The site is an awkward mix: exposed strand edges, a patch of aromatic and aliphatic side chains, and acidic and basic residues set close around it. A binder has to bury greasy surface there without leaving charges unanswered, and has to pair with strands whose neighbors are charged. The target is an AraC-family transcriptional regulator from Neorhizobium, possibly one domain of it. The binder is a 65-residue minibinder.

The target sequence is: MATISHAYHRVFDAPFEIERAFDADYLLYASAGIFVLDIGDRRWMLPPQRAALIARGTVIAVRSNGAATASSVLFGDREFEAPLPACRVFGLSDLARQMILHVMRWDTGRPSCDETANAFFRALASVAADLAAEEDETWLPKPQSPAMAVAVERMLEDLDRDLDFGSLAEASRLSERTLARKFDAELGMSFRDFRHRARMVRAKEMLLAGREPITEIGLACGFESTSSFIKAFRTFAGTTPRQYRVGKAG

The starting binder is: MTKEEIEKRAKEILEFFGDFSTMSAEELEKAGVNYIKVADDAVLFIEDGVKKLEYKGNLIEVKLD

Folding the sequences together gives this model.
């Protein structure tokens, strides 16, 4: 049975986690709240400034620690010219966000012969594909064991500080040797490299979400000087923080 | 928690799963749902074609009429 493009709007009143795979290409957007999206060994944060375009058949876990609203789209066959990669996460333009919100009026009950709806979904697919075409790495490796999940959570709470490795091991109830081994085995990188990546991903989130000065974002990400933050961010993202904010936030 | 407390709470907890609590295992599989977790300690899932609830580490088989 061919699926027509339609909206998927769902309010979640409490913390949740759902693991599933849609049989249609899927545009995931949190119109309220923040989703955490896990695919394989990668984890993304999806605040209202971001969306994810996900290929059919991809197993995803979507989670929120509080109330959230999914305002999402399931695309019909052939809405995209080429097969999608498993996942692309991208910053939403104001236009794309308003298009997503607009199509929420057309759920599975919509007539397939409604050419206004069909045209809107085709346009939205094109806009989403364009936004998703420019890769913007914002994922973190996902911890695989409960002990490593504790360690990662603890570190992410204190990115603005120089939390030492011994303190992290103690908080996780692991020896330093075991913790270091788990960083390599589960996350594919050292503690230092993971923290650096987490700081850069947090900087991208702050640049998209608000108007905080670059100096304040650098401090929030654990940098003692703005110049060191700008240098690190340029190496990581390929652009300066200012250029990133203008180019991605729109 | 005692076994009796867990079973009594299971019925209350299923209400938090909304539409998913009333769907059969086959319907959930067709929807591509592997599991649903609510409040960090209640997980609704399918194992061997049977819908099950795990609450605070206790496995409860869920019979839906």
């Amino acid at each position: 049975m061919a699926t027509i493009s339609h909206a998927y709007h769902r309010v979640f009143d409490a913390p949740f986690e759902i693991e599933r795979a849609f049989d249609a290409d899927y545009l995931l957007y949190a119109s309220a709240g923040i989703f955490v999206l896990d695919i394989g060994d990668r984890r993304w944060m999806l605040p209202p400034q971001r969306a994810a375009l996900i290929a059919r058949g991809t197993v995803i876990a979507v989670r929120s620690n509080g109330a959230a609203t999914a305002s999402s789209v399931l695309f019909g066959d052939r809405e995209f010219e080429a097969p999608l990669p498993a996942c692309r996460v991208f910053g939403l333009s104001d236009l794309a966000r308003q298009m997503i919100l607009h199509v929420m009026r057309w759920d599975t009950g919509r007539p397939s012969c409604d050419e206004t709806a069909n045209a809107f979904f085709r346009a939205l697919a094109s806009v989403a594909a364009d936004l998703a075409a420019e890769e913007d790495e914002t994922w973190l490796p996902k911890p695989q064991s409960p002990a490593m999940a504790v360690a990662v959570e603890r570190m992410l709470e204190d990115l603005d500080r120089d939390l030492d490795f011994g303190s992290l091991a103690e908080a996780s109830r692991l020896s330093e040797r075991t913790l270091a081994r788990k960083f390599d085995a589960e996350l594919g990188m050292s503690f230092r490299d993971f923290r650096h990546r987490a700081r850069m991903v947090r900087a991208k989130e702050m640049l998209l979400a608000g108007r905080e000065p670059i100096t304040e974002i650098g401090l929030a990400c654990g940098f003692e000087s703005t110049s060191s933050f700008i240098k690190a961010f340029r190496t990581f993202a390929g652009t300066t923080p200012r250029q990133y904010r203008v180019g991605k936030a729109g | 928690m005692t076994k009796e407390e867990i079973e009594k709470r299971a019925k209350e907890i299923l209400e938090f799963f909304g539409d998913f609590s009333t769907m059969s295992a086959e319907e959930l599989e067709k929807a591509g749902v592997n599991y649903i977790k609510v409040a960090d300690d209640a997980v609704l899932f399918i194992e061997d074609g049977v819908k099950k609830l795990e609450y605070k580490g206790n496995l409860i088989e869920v019979k839906l009429d």

On the target, the apolar side chains include F12, F16, I18, F22, Y26 and V62, while R10, D13, E17, E19 and R20 supply the charge. Structures and binding effects alike are inferred here by computation; none is observed in an experiment. The starting binder has no reliably modelled placement, so its contacts are unknown.

Trial 1 combines A31L in helix 2 of the binder with N34S and K37R in its first strand. What the old residues touch cannot be said. The way I see it, A31L+N34S+K37R is a predicted loss for binding, of ordinary size, and the parent stays. The variant cannot be placed reliably either, so no contact explains the result.

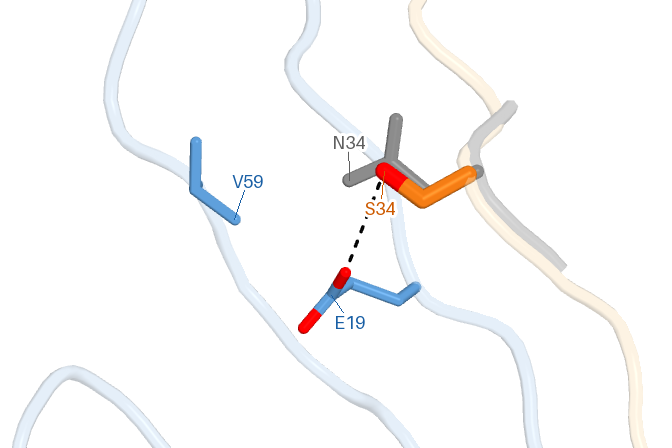
Binder N34S near target residues E19 and V59, with the old side chain in gray, the new one in orange and the target in blue. These views use one predicted model apiece and draw its polar contacts as dashes; only those that persist from model to model count as bonds in the text.

Trial 2 pairs N34S with D19S, in the loop after helix 1. The old contacts are again unknown. Quick pass on D19S+N34S: the pair is predicted to help binding, plainly though not hugely, and becomes the parent. S19 now hydrogen-bonds to target Y8 and packs against it. S34 pairs with E19 backbone to backbone, and also hydrogen-bonds to it and packs against it. Serine's small, uncharged, polar side chain plausibly suits both places.

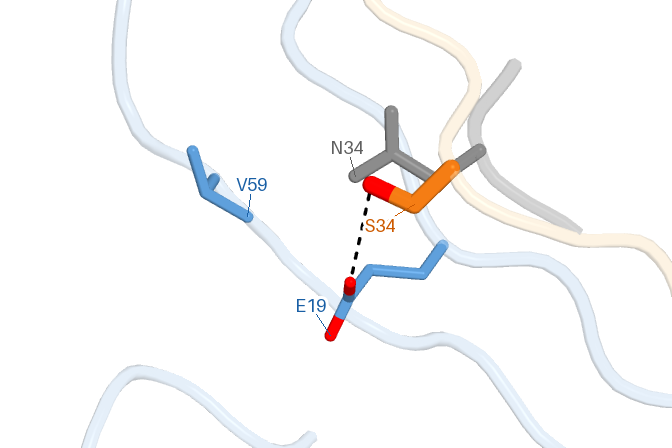
Binder N34S beside target residues E19 and V59.

Trial 3 makes two loop substitutions, S19Y and G32Y. S19 has its Y8 contacts, and G32 pairs through its backbone with target A21. According to the prediction, the S19Y+G32Y variant binds the target far worse than the parent, which is kept. No dependable placement remains. A likely reason is bulk, since two of the smallest residues become large aromatics.

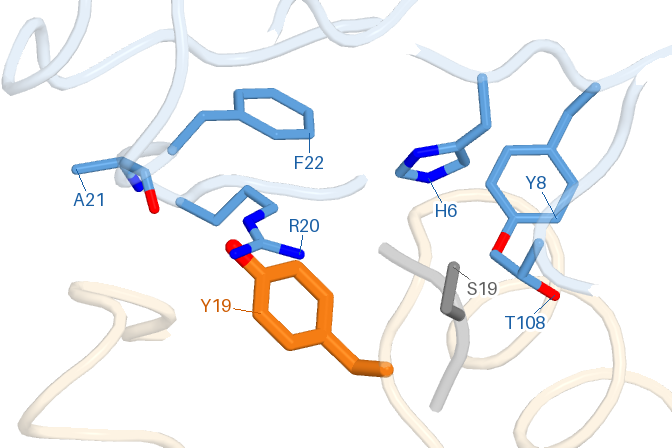
Binder S19Y laid onto the earlier design's pose, near target residues Y8, R20 and F22.

Trial 4 joins R9D in helix 1 to S19Y and V33Y in the loops. The R9 side chain hydrogen-bonds to the backbone of target P15, S19 touches Y8, and V33 packs against R20. The complex formed by the target and the binder bearing R9D+S19Y+V33Y is predicted to be far looser than with the parent, which stays. The variant's contacts cannot be read. Reversing the charge at position 9 and adding bulk at 19 and 33 may each contribute.

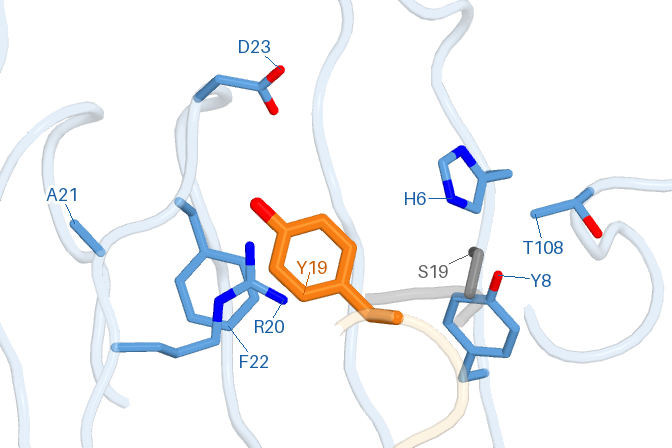
Binder S19Y laid onto the earlier design's pose, near target residues Y8, R20 and D23.

Trial 5 changes two helix 1 residues, E15M and F17V. E15 forms a salt bridge with target R10. F17 fills a pocket of F16, I18, F22, Y26 and V62, and its backbone hydrogen-bonds to R20. As for E15M+F17V, the binder is predicted to end up binding far worse, and the parent is unchanged. No trustworthy pose survives. Methionine cannot answer R10's charge, and valine is much smaller than phenylalanine, which fits the loss.

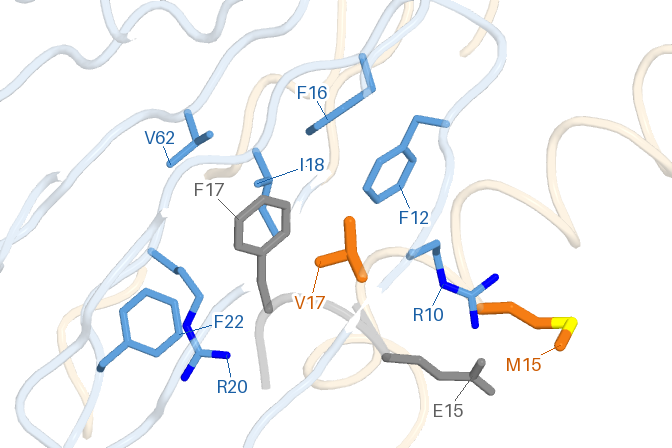
Binder E15M and F17V laid onto the earlier design's pose, near target residues R10, F16, I18 and F22.

Trial 6 brings together E15D, K37R and K51L. E15 has its salt bridge with R10, K37 pairs with target E17 through the backbone and packs on it, and K51, in the third strand, has no lasting contact. To my reading, E15D+K37R+K51L is a predicted gain for binding, a plain one, and it is the new parent. D15 now only grazes Y8, R37 keeps the contacts of K37, and L51 still touches nothing steadily. These contacts do not explain the gain.

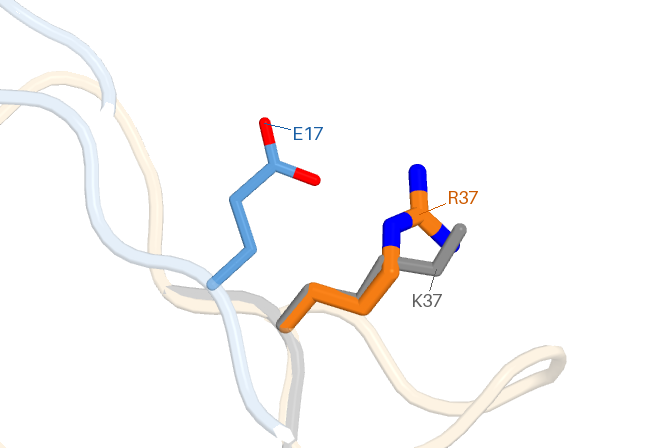
Binder K37R beside target residue E17.

Trial 7 puts L14F, D15E and S19Y together. L14 lightly meets I18, D15 grazes Y8, and S19 lightly meets H6, Y8 and T108. Quick pass on L14F+D15E+S19Y: the set is predicted to hurt binding badly, and the parent holds. F14 finds no stable partner, E15 regains the salt bridge with R10, and Y19 packs on R20. The added charge pairing evidently does not compensate; the extra aromatic bulk is one possible cost.

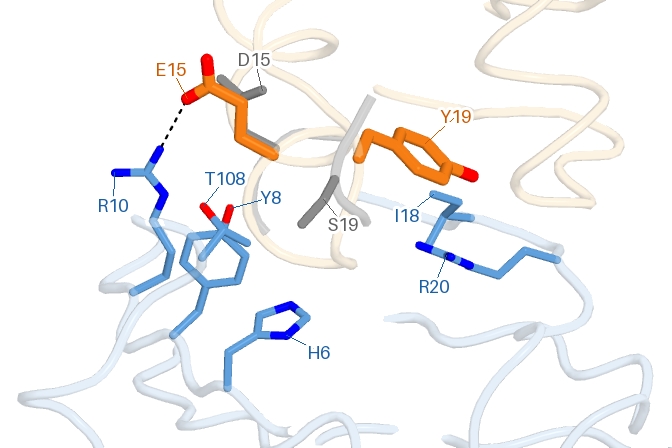
Binder D15E and S19Y near target residues Y8, R10 and R20.

Trial 8 places two histidines side by side, V33H and S34H. V33 packs on R20, while S34 has its backbone pairing, hydrogen bond and packing with E19. The model predicts that the V33H+S34H variant binds the target far worse than the parent, which remains. The new contacts are unreadable. Histidine is bulkier than serine and more polar than valine, so it may suit neither place.

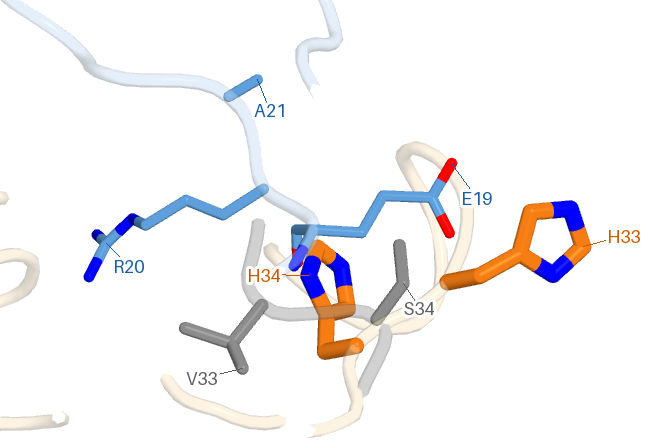
Binder V33H and S34H near target residues E19, R20 and A21.

Trial 9 consists of R9K, A31K and Y35F. R9 hydrogen-bonds to the backbone of P15, and the backbone of A31 hydrogen-bonds to R20. Y35 hydrogen-bonds to E17, packs on E17 and E19, and pairs with E19 through the backbone. The complex formed by the target and the binder bearing R9K+A31K+Y35F is predicted to be looser than with the parent, which is retained. K9 merely brushes A14, and K31 keeps the backbone bond. F35 keeps everything but the hydrogen bond to E17, as expected without tyrosine's hydroxyl.

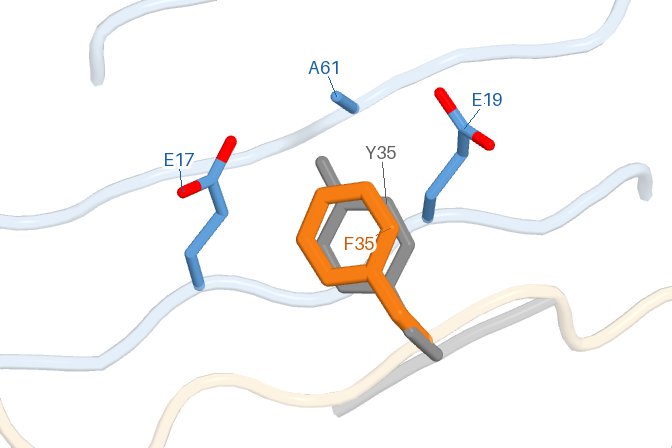
Binder Y35F near target residues E17, E19 and A61.

Trial 10 tests I13L and F16Y in helix 1 with V38L in the first strand. I13 packs on target F16 and I18, binder F16 packs on R10, F12 and A70, and V38 lightly meets P15. As for I13L+F16Y+V38L, the binder is predicted to end up binding far worse, and the parent stands. No firm placement is found. Tyrosine's hydroxyl adds polarity to a largely apolar contact, which may matter; the other two swaps are conservative.

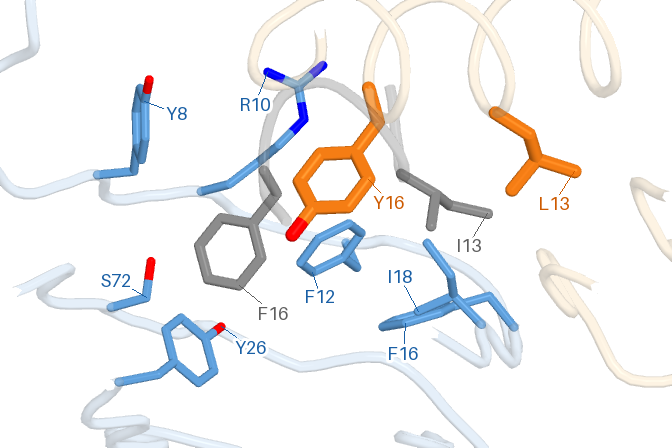
Binder I13L and F16Y laid onto the earlier design's pose, near target residues R10, F12, F16 and I18.

Trial 11 alters two glycines, G18W and G32D. G18 makes light contact with Y8 and R20, and G32 pairs with A21 through its backbone. The way I see it, G18W+G32D is a heavy predicted loss for binding, and the parent is kept. The contacts are lost from view. Both positions gain a side chain where there was none, so crowding is a reasonable guess.

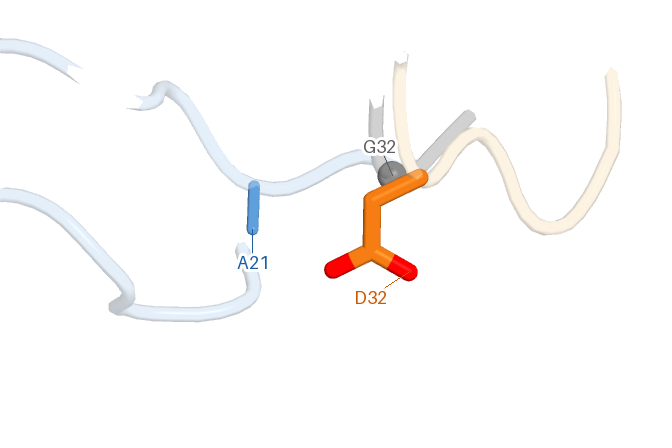
Binder G32D beside target residue A21.

Trial 12 merges F16E, S34P and V38I. Binder F16 packs on R10, F12 and A70, S34 has its several contacts with E19, and V38 lightly meets P15. Quick pass on F16E+S34P+V38I: it is predicted to hurt binding severely, leaving the parent in place. The variant has no reliable pose. Glutamate puts a charge where an aromatic ring packs, a probable part of the cost.

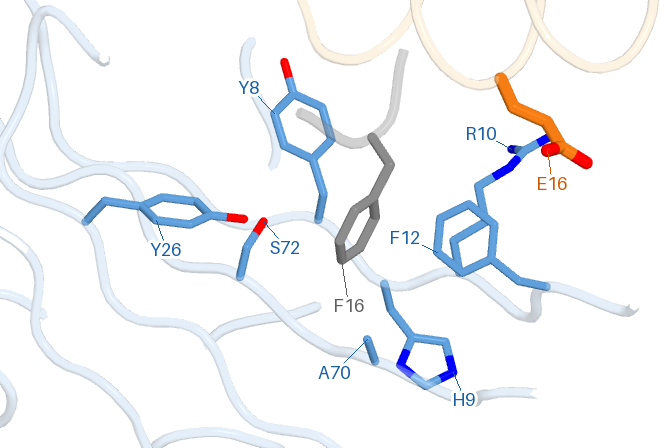
Binder F16E laid onto the earlier design's pose, near target residues R10, F12, Y26 and A70.

Trial 13 groups G32F, S34H and I36F. G32 pairs with A21, S34 with E19, and I36 packs on I18. According to the prediction, the G32F+S34H+I36F variant binds the target far worse than the parent, which carries on. Again the new contacts cannot be trusted. All three side chains grow, so excess bulk along this edge is the simplest inference.

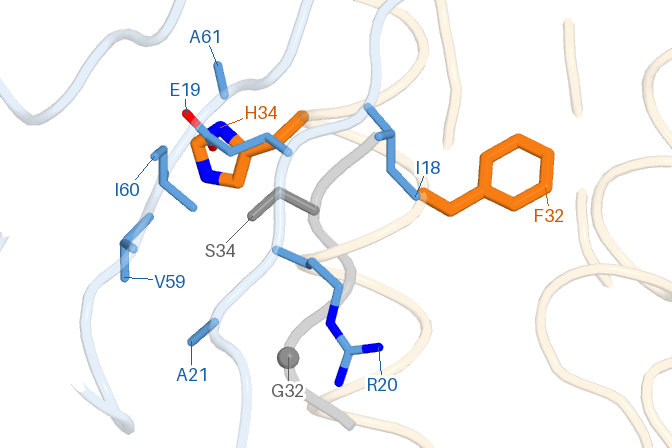
Binder G32F and S34H laid onto the earlier design's pose, near target residues E19, R20 and A21.

Trial 14 is a pair of small changes, G18S and A31V. G18 lightly touches Y8 and R20, and the backbone of A31 hydrogen-bonds to R20. The complex formed by the target and the binder bearing G18S+A31V is predicted to be much looser than with the parent, which stays. The pose is no longer dependable, and the contacts do not explain so large an effect from such modest changes.

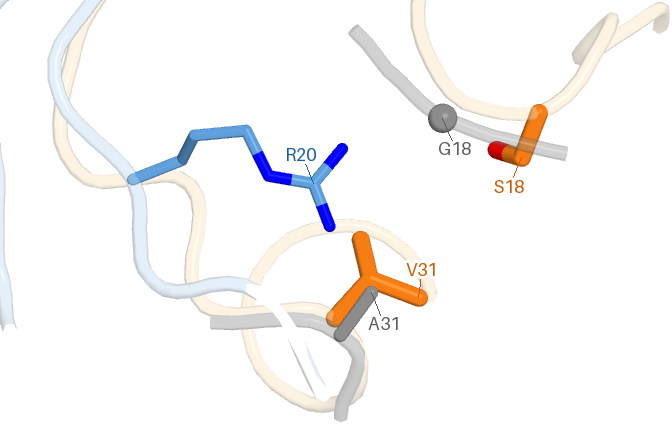
Binder G18S and A31V near target residue R20.

Trial 15 replaces two helix 1 residues, I13K and D15S. I13 packs on target F16 and I18, and D15 grazes Y8. As for I13K+D15S, the binder is predicted to end up binding far worse, and the parent does not change. The pose shifts. The K13 side chain hydrogen-bonds to the backbone of E17, and the S15 backbone to R10. Binder F16 loses R10, while binder F17 loses target F16 and its backbone bond to R20, packing on R20 instead. Lysine's charge probably sits poorly where isoleucine had greasy partners.

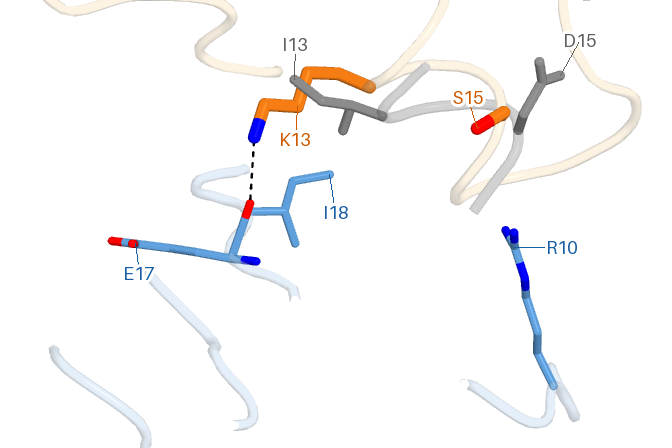
Binder I13K and D15S, with the old binder laid onto the new pose, near target residues R10, E17 and I18.

Trial 16 couples E7I in helix 1 with A31L in helix 2. E7 has no steady contact, and A31 has its backbone bond to R20. In my view, E7I+A31L is a large predicted gain for binding, and it becomes the parent. I7 still lacks a steady partner, and L31 keeps the backbone bond. Elsewhere, the D15 backbone bonds to R10, the F17 backbone bond moves from R20 to Y8, and S19 hydrogen-bonds to R20. Neither new side chain accounts directly for the gain.

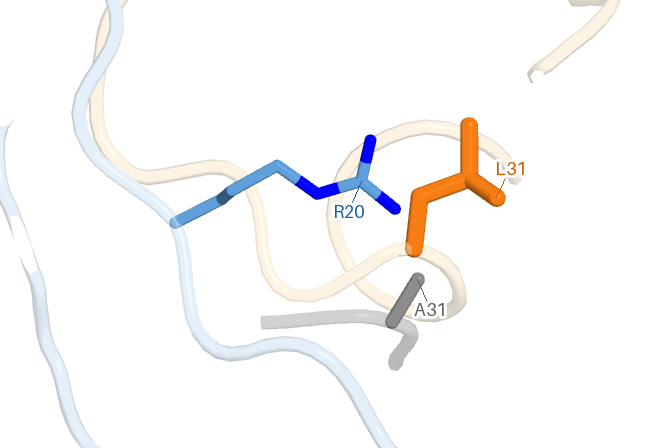
Binder A31L near target residue R20.

Trial 17 unites R9M and Y35F. R9 now packs on F12 and forms a salt bridge with D13; Y35 still has its hydrogen bond to E17 and its pairing with E19. Quick pass on R9M+Y35F: the pair is predicted to hurt binding greatly, and the parent remains. M9 only brushes A14, and F35 loses just the E17 hydrogen bond. Binder F16 gains Y8, H9 and S71, but I13 loses F12, and D15 loses its packing and backbone bond with R10. Uncharged methionine cannot pair with D13, a likely contributor.

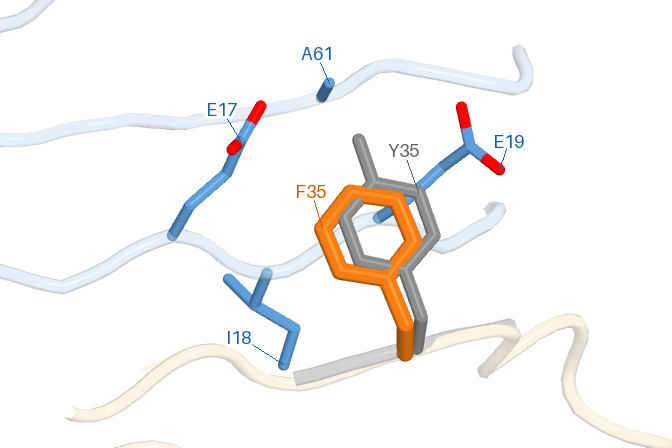
Binder Y35F near target residues E17, I18 and E19.

Trial 18 assembles R9K, L31K and S34D. R9 has F12 and D13, the L31 backbone has R20, and S34 has its contacts with E19. By prediction, the R9K+L31K+S34D variant binds the target far worse than the parent, which is kept. K9 only brushes A14, and K31 keeps its backbone bond. D34 still pairs and packs with E19 but sets like charges together, a plausible penalty. D15 also loses its packing and salt bridge with R10, and binder F16 loses V11, though the F17 backbone regains R20.

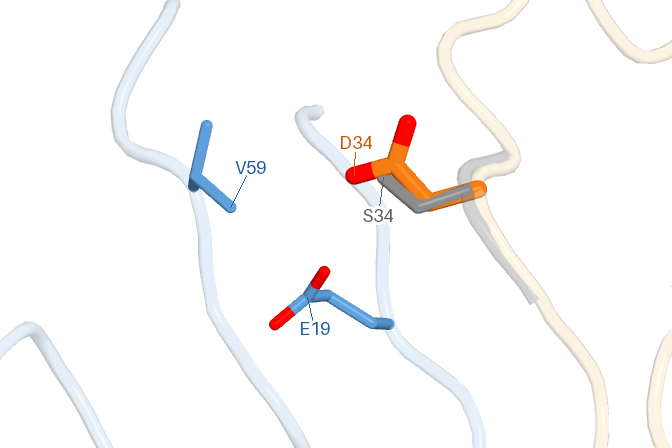
Binder S34D near target residues E19 and V59.

The overall best is the design from trial 16, predicted to bind far better than the start. It carries E7I, E15D, D19S, A31L, N34S, K37R and K51L: MTKEEIIKRAKEILDFFGSFSTMSAEELEKLGVSYIRVADDAVLFIEDGVLKLEYKGNLIEVKLD

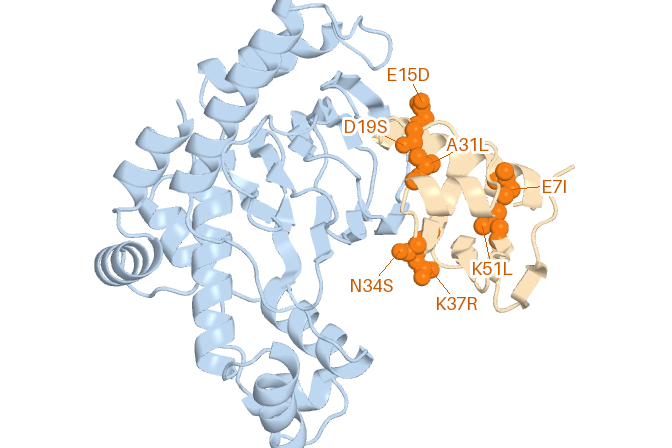
The whole final complex, with the target in pale blue, the binder in pale orange and the side chains that differ from the start as orange spheres.

For this target, the predictions favor a helix 1 with a greasy face and charged flanks. Binder F16 and F17 carry the center, packing among F12, F16, I18, F22, Y26 and V62; they call for large, apolar aromatics, and Y or E at 16 and V at 17 appear only in losing sets. I13 adds aliphatic packing, and neither L nor K replaces it successfully. An arginine at 9 can answer D13, where K, M and D all accompany losses. An acid at 15 suits R10: both D and E can pair with it, while M and S come with losses.

Along the strand edge, the predictions favor compact residues. S34 fits beside E19, and H, P and D there all fall in losing sets. Y35 is favored over F for its hydrogen bond to E17, and R37 matches E17's charge. G18, S19 and G32 are best left small, since every larger replacement tried there comes with a loss. At 31 the backbone makes the contact; L appears in both a losing and a winning set, whereas K and V appear only in losing ones.

What to avoid, then, is bulk in the loops, charge in the apolar center and acid beside E19. Every trial combines substitutions, so these are leanings about positions, not isolated effects, and the gains linked to positions 7 and 51 remain unexplained by contacts.